The target is Maturase K from Rotaria magnacalcarata.

Target sequence: MINLCDISHFNLSGDGEQTSSIEHLILDNIRINLYHIYSIAPVLRTLDTIIDPYSVNHIKHNFPPEYLSKLSIKFFGHFNLSTMKQLLREITRLVHLTIVAYDIYNDIIDGFAWERILANIITFKFLFSFHESTWTQEPIELESFRTPFWLENKHWYIKYDRCTVSGFLLLYSIPYFNNTYPWVHIKGPIITKSTGPDIFSLSNINHLNVNYESPINTEILCRFTNLQRLEESLYRKERLFIDSRYCSLY

Starting nanobody, numbered sequentially along its chain: QWQLVESGGGLVQAGGSLRLSCTASGFTVPPIWMAWYRQTAGNEREWVAFIHSDGIINYAKSVKGRFTISRDNAKNTVYLQMNSLKPEDTAVYYCATAVLDERIFQLYLYWGQGTPVTVSS

All structures and outcomes here are computed predictions, with no laboratory measurement behind them.

## Mutant 1

Carrying I32T, I56S and N58K, the binder forms a weaker predicted interaction than the starting design, which remains the parent sequence. In CDR1, T32 still rests against target F76. In CDR2, the small S56 gives up the contact with target Y105, while K58 stays against target S133 but loses the hydrogen bond to its backbone. Binder W47 also loses its hydrogen bond to target E132. These losses plausibly add up, though no single substitution can be blamed.

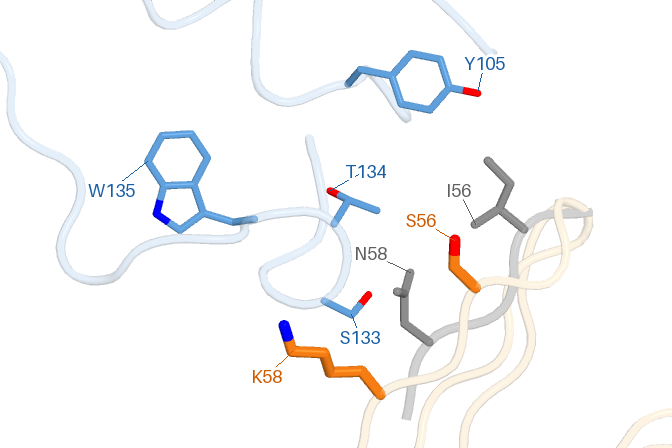
N58K and I56S near target Y105 and S133, with old side chains in gray, new ones in orange and target residues in blue. Here and below, any dashes link polar atoms that lie close in one sampled model; the text follows the consensus of the predictions, so the two can differ.

## Mutant 2

With N58D, L107F and L109F, the mutant's predicted grip is far looser than before. In the parent sequence, N58 bonds to target S133, L107 touches target Y102, and L109 lies against target F168 and I186. The mutant cannot be placed reliably on the target, so its contacts offer no explanation. All three substitutions are dropped.

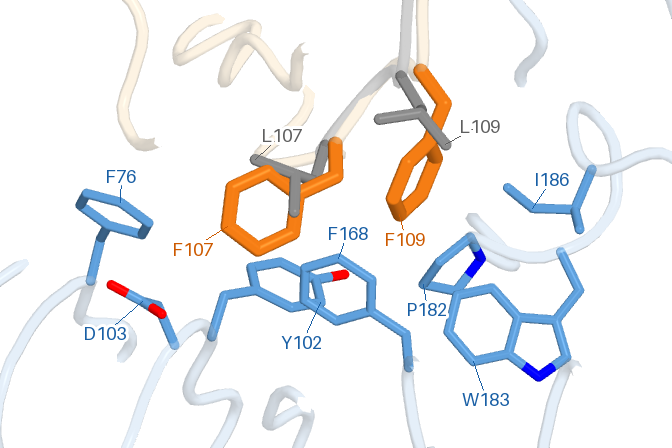
L107F and L109F, shown with target Y102, F168 and I186.

## Mutant 3

If F105E is introduced into CDR3, binding is predicted to improve. Phenylalanine lies against target I50, K74, F75, V100 and Y102. Glutamate leaves the hydrophobic I50, F75 and V100, but forms a salt bridge with target K74, hydrogen-bonds to target Y102 and touches target F76 and T180. Pairing with the lysine's positive charge appears to be worth more than the lost nonpolar contact. This mutant becomes the parent sequence.

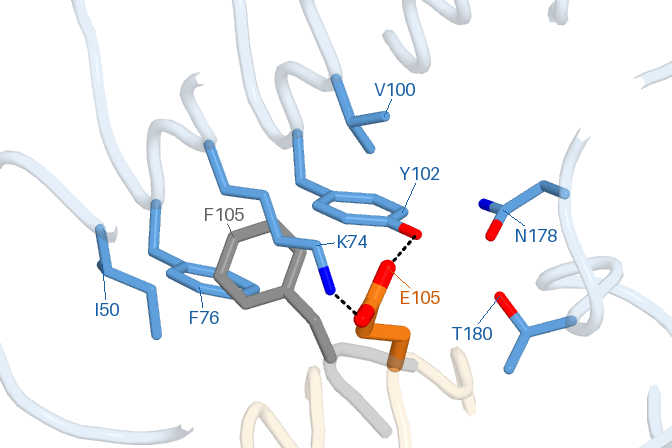
F105E among target I50, K74, F76, Y102 and T180.

## Mutant 4

Against the target, the A98Y form is predicted to perform worse than the parent sequence. Both side chains at this CDR3 position touch target F168, so the large ring adds no new partner. Nearby, target D103 trades its contact with binder I32 for one with binder W33. The site may have little use for extra bulk, but the contacts do not clearly explain the loss. A98 stays.

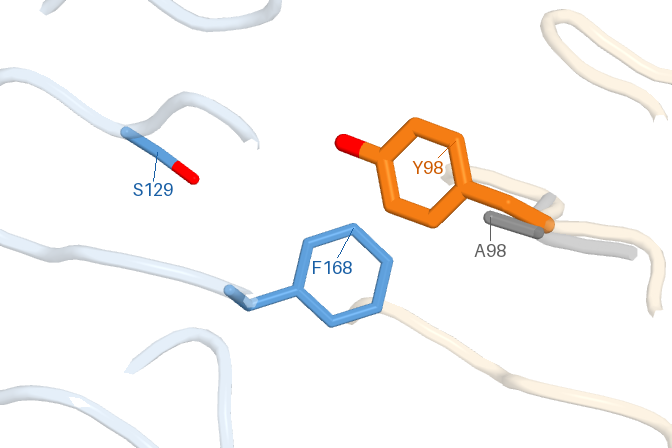
A98Y beside target S129 and F168.

## Mutant 5

Carrying E105Y, the binder forms a weaker modelled interaction than the parent sequence. Tyrosine still sits against target K74, F76 and Y102, but the salt bridge, the hydrogen bond to target Y102 and the contact with target T180 disappear. A neutral ring seems unable to replace the carboxylate, even with a polar hydroxyl, and E105 is retained.

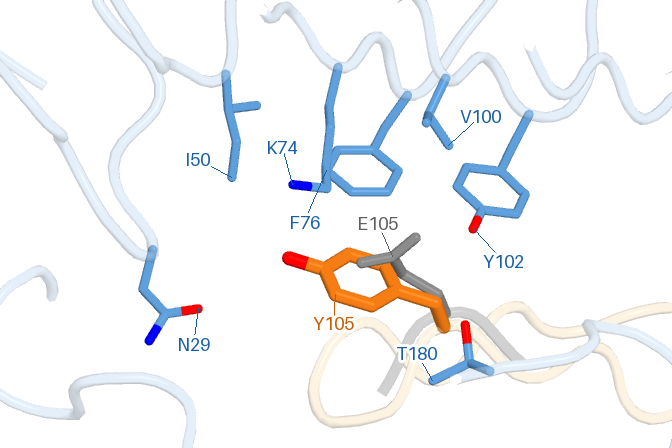
E105Y with target K74, F76, Y102 and T180.

## Mutant 6

The M34N, N58K and E105F mutant has a far looser computed grip and is set aside. F105 regains target I50 and F75 at the cost of the salt bridge. K58 only grazes target S133, without asparagine's hydrogen bond. Binder position 34 makes no lasting target contact in either form. It usually points into a nanobody's core, where a polar asparagine could unsettle CDR1, though that effect is not isolated here.

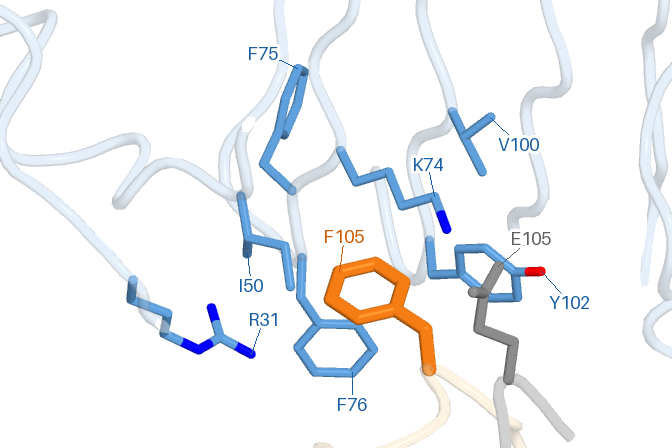
E105F with target I50, K74, F75, F76 and Y102.

## Mutant 7

If N58K, E105F and Q106G are introduced, binding is expected to weaken greatly. Each removes a polar link to the target: position 58 to the S133 backbone, 105 to the K74 charge, and 106 to the Y181 backbone. Glycine also loses glutamine's packing against target P182 and H185, and may make CDR3 more flexible. The binder settles in a shifted position, and the parent sequence is kept.

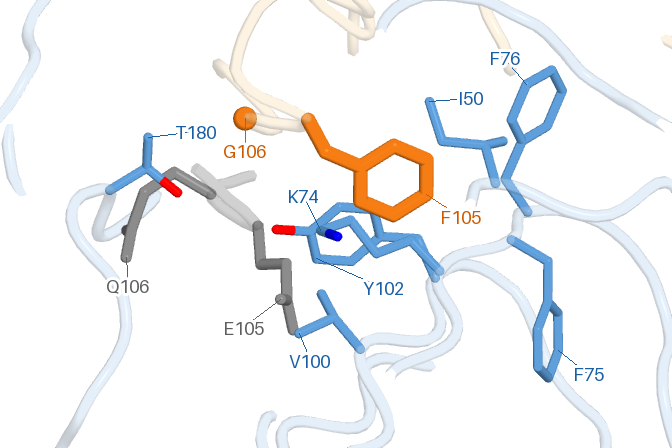
E105F and Q106G near target K74, Y102 and T180, with the old binder laid onto the new pose.

## Mutant 8

The form with I32H, S53R and L109I performs better in the prediction than the parent sequence. In CDR3, I109 keeps target F168 and exchanges target S166 for I186, a more hydrophobic neighbor. H32 loses isoleucine's contact with target D103, and position 53 has no steady partner before or after. Framework W47 recovers its packing and hydrogen bond with target E132. The gain cannot be assigned to one substitution, and all three pass into the parent sequence.

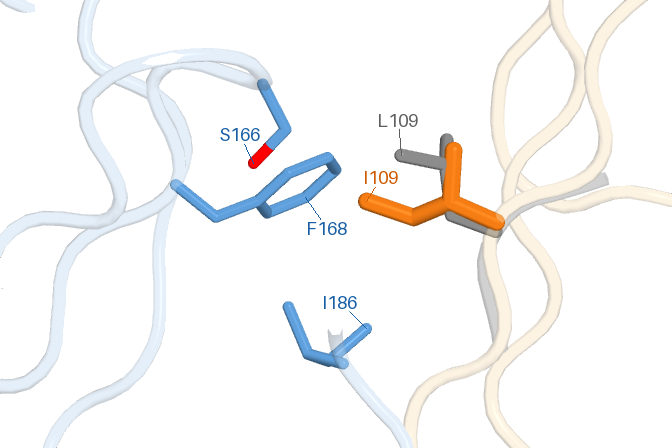
L109I beside target S166, F168 and I186.

## Mutant 9

Carrying Q106V, the binder forms a predicted interaction that roughly matches that of the parent sequence. Glutamine hydrogen-bonds to the backbone of target Y181 and V184 and touches target P182, V184 and H185. Valine keeps only the packing against the last two. The hydrogen bonds may bring little net benefit, since polar groups must shed water to form them. Q106 stays.

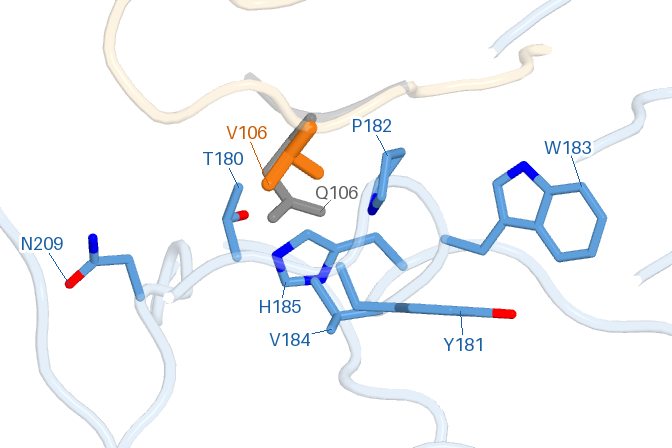
Q106V along target Y181, P182, V184 and H185.

## Mutant 10

With W33V, A98L and E105F, the modelled grip is far looser than before. In CDR1, tryptophan spans target D103 and F168, whereas valine hardly reaches D103. L98 adds a contact with target F76, but F105 forfeits the salt bridge. The binder shifts, and CDR2 loses its links from D54 to target H78 and from I56 to target Y105. Losing a broad ring and a charge pair together probably outweighs the new packing, and nothing is carried forward.

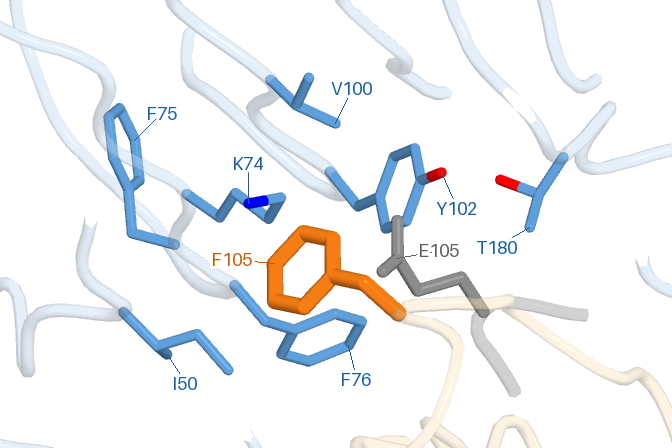
E105F among target I50, K74, F75, V100 and Y102.

## Mutant 11

If W33R, H52T and N58L are introduced, binding is predicted to weaken. R33 forms a salt bridge with target D103 but leaves target F168. T52 loses histidine's hydrogen bonds to target H78 and D103, while L58 keeps target S133 and adds T134. Binder W47 also parts from target E132. One new charge pair apparently cannot repay these losses, so the parent sequence stands.

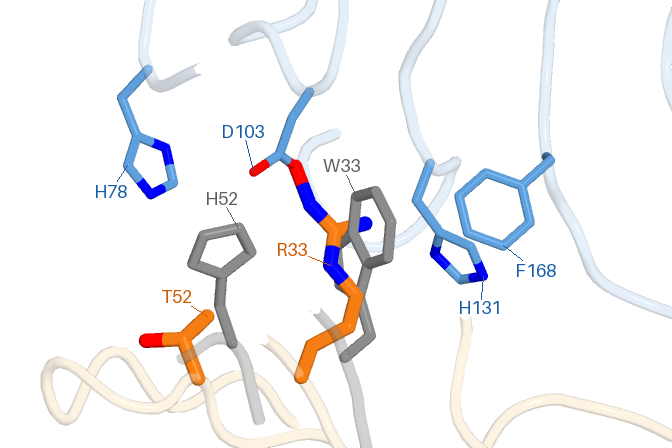
W33R and H52T near target H78, D103, H131 and F168.

## Mutant 12

Against the target, the I56T, N58K and E105F form is computed to perform far worse than the parent sequence. T56 gains a hydrogen bond to target Y105, and K58 still touches target S133. F105 again trades the salt bridge for nonpolar contacts, while binder A98 loses target F168 and binder E102 loses target F76. The clearest losses lie in CDR3, though the CDR2 substitutions may contribute. None is kept.

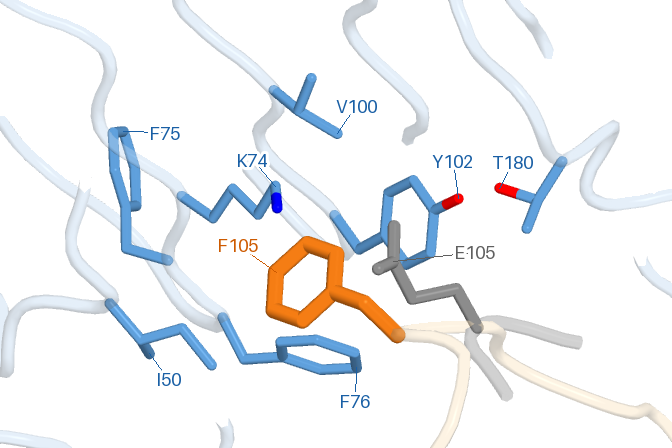
E105F beside target K74, F76, V100 and Y102.

## Mutant 13

Carrying L100M, L107V and Y108E in CDR3, the binder forms a weaker predicted interaction than the parent sequence. M100 preserves the contacts with target F76 and Y102. The shorter V107 keeps its backbone hydrogen bond with target P182 but no longer reaches target W183. E108 hydrogen-bonds to target N211 and S214, giving up tyrosine's packing against target H185 and S214. The lost packing may outweigh the added hydrogen bonds, and the mutant is dropped.

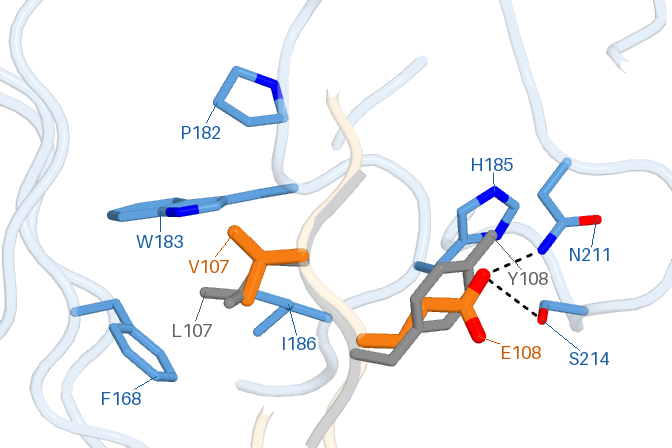
L107V and Y108E with target W183, H185, N211 and S214.

## Mutant 14

The E105F, Q106G and Y108L mutant's expected grip is far looser than before. The salt bridge to target K74 goes, G106 loses glutamine's bonds to the backbone of target Y181 and V184, and L108 touches target N211 instead of H185 and S214. The binder shifts, plausibly because several neighboring CDR3 attachments are released at once. The parent sequence is unchanged.

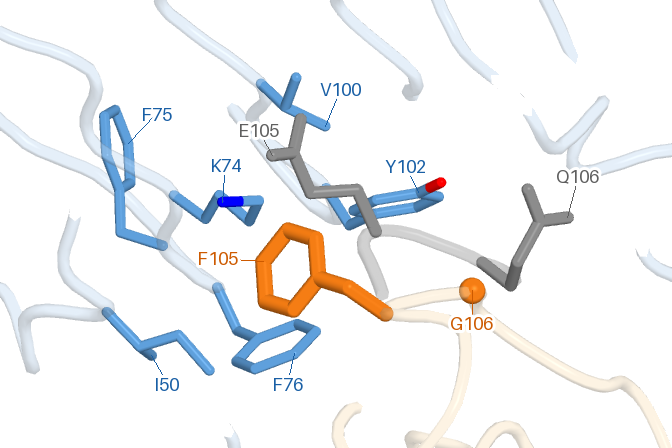
E105F and Q106G near target K74, F76 and Y102, with the old binder superimposed on the new pose.

## Mutant 15

If E105F alone is introduced, binding is predicted to weaken. The ring touches target K74, F76 and Y102 but cannot form a salt bridge, and binder Q106 loses both bonds to the target backbone. This isolates the preference for glutamate, which stays. The drop is smaller than when E105F comes with other substitutions, suggesting that its companions carry costs of their own.

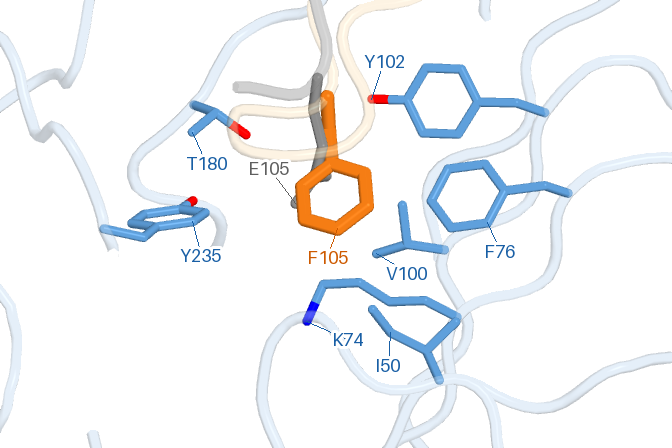
E105F next to target K74, F76, Y102 and T180.

## Mutant 16

The form with P30E, F50V and I109L is predicted to perform better than the parent sequence. Position 30 has no steady target contact in either form. Framework V50 only brushes target H131 and S133 and loses target F168, while L109 keeps F168 and returns from target I186 to S166. Elsewhere, binder H52 gains a hydrogen bond to target S133, and binder R53 a salt bridge with target D103. The smaller V50 may let CDR2 settle differently, but no mutant tests it alone. All three substitutions are kept.

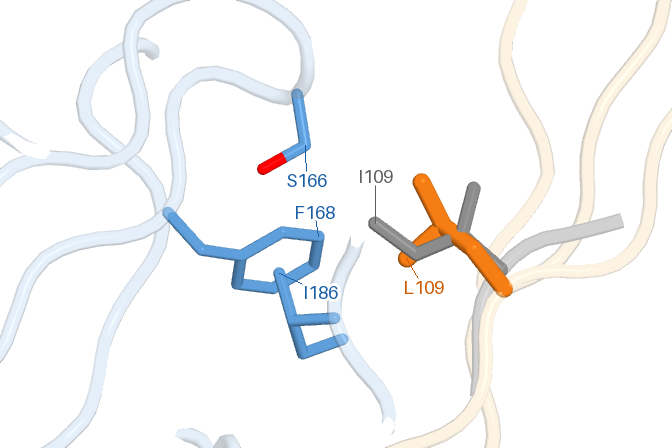
I109L beside target S166, F168 and I186.

## What the predictions favor

The best design overall is mutant 16: QWQLVESGGGLVQAGGSLRLSCTASGFTVEPHWMAWYRQTAGNEREWVAVIHRDGIINYAKSVKGRFTISRDNAKNTVYLQMNSLKPEDTAVYYCATAVLDERIEQLYLYWGQGTPVTVSS

It differs from the start by P30E, I32H, F50V, S53R and F105E. Its predicted binding is far better, and its interface is modelled with confidence.

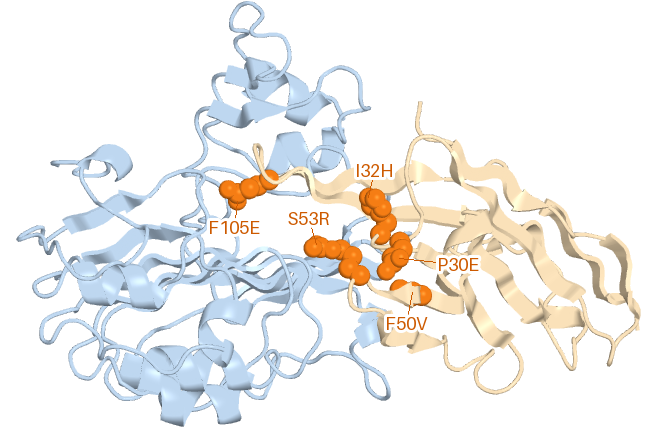
The whole final complex, with the target in pale blue, the binder in pale orange and side chains that differ from the start as orange spheres.

The clearest preference is for glutamate at binder position 105, paired with target K74. Around it, the predictions favor a CDR3 that keeps its nonpolar packing: L100 against target F76 and Y102, L107 against target F168, W183 and I186, and the Y108 ring against target H185. Beside target F168, alanine is preferred to tyrosine at binder position 98, while both leucine and isoleucine at 109 appear in improved designs. Position 106 accepts glutamine or valine.

Outside CDR3, the favored design holds W33 against target H131 and F168, Y37 against target S166, and W47 against target H131 to S133. CDR2 supplies polar partners, with H52 and N58 at target Y105 and S133, and the positive R53 at target D103.

The predictions disfavor phenylalanine or tyrosine at binder position 105 and tyrosine at 98. Glycine at 106 and replacements of binder W33, H52, I56, N58, L100, L107 or Y108 also call for caution, although that evidence comes only from combined substitutions.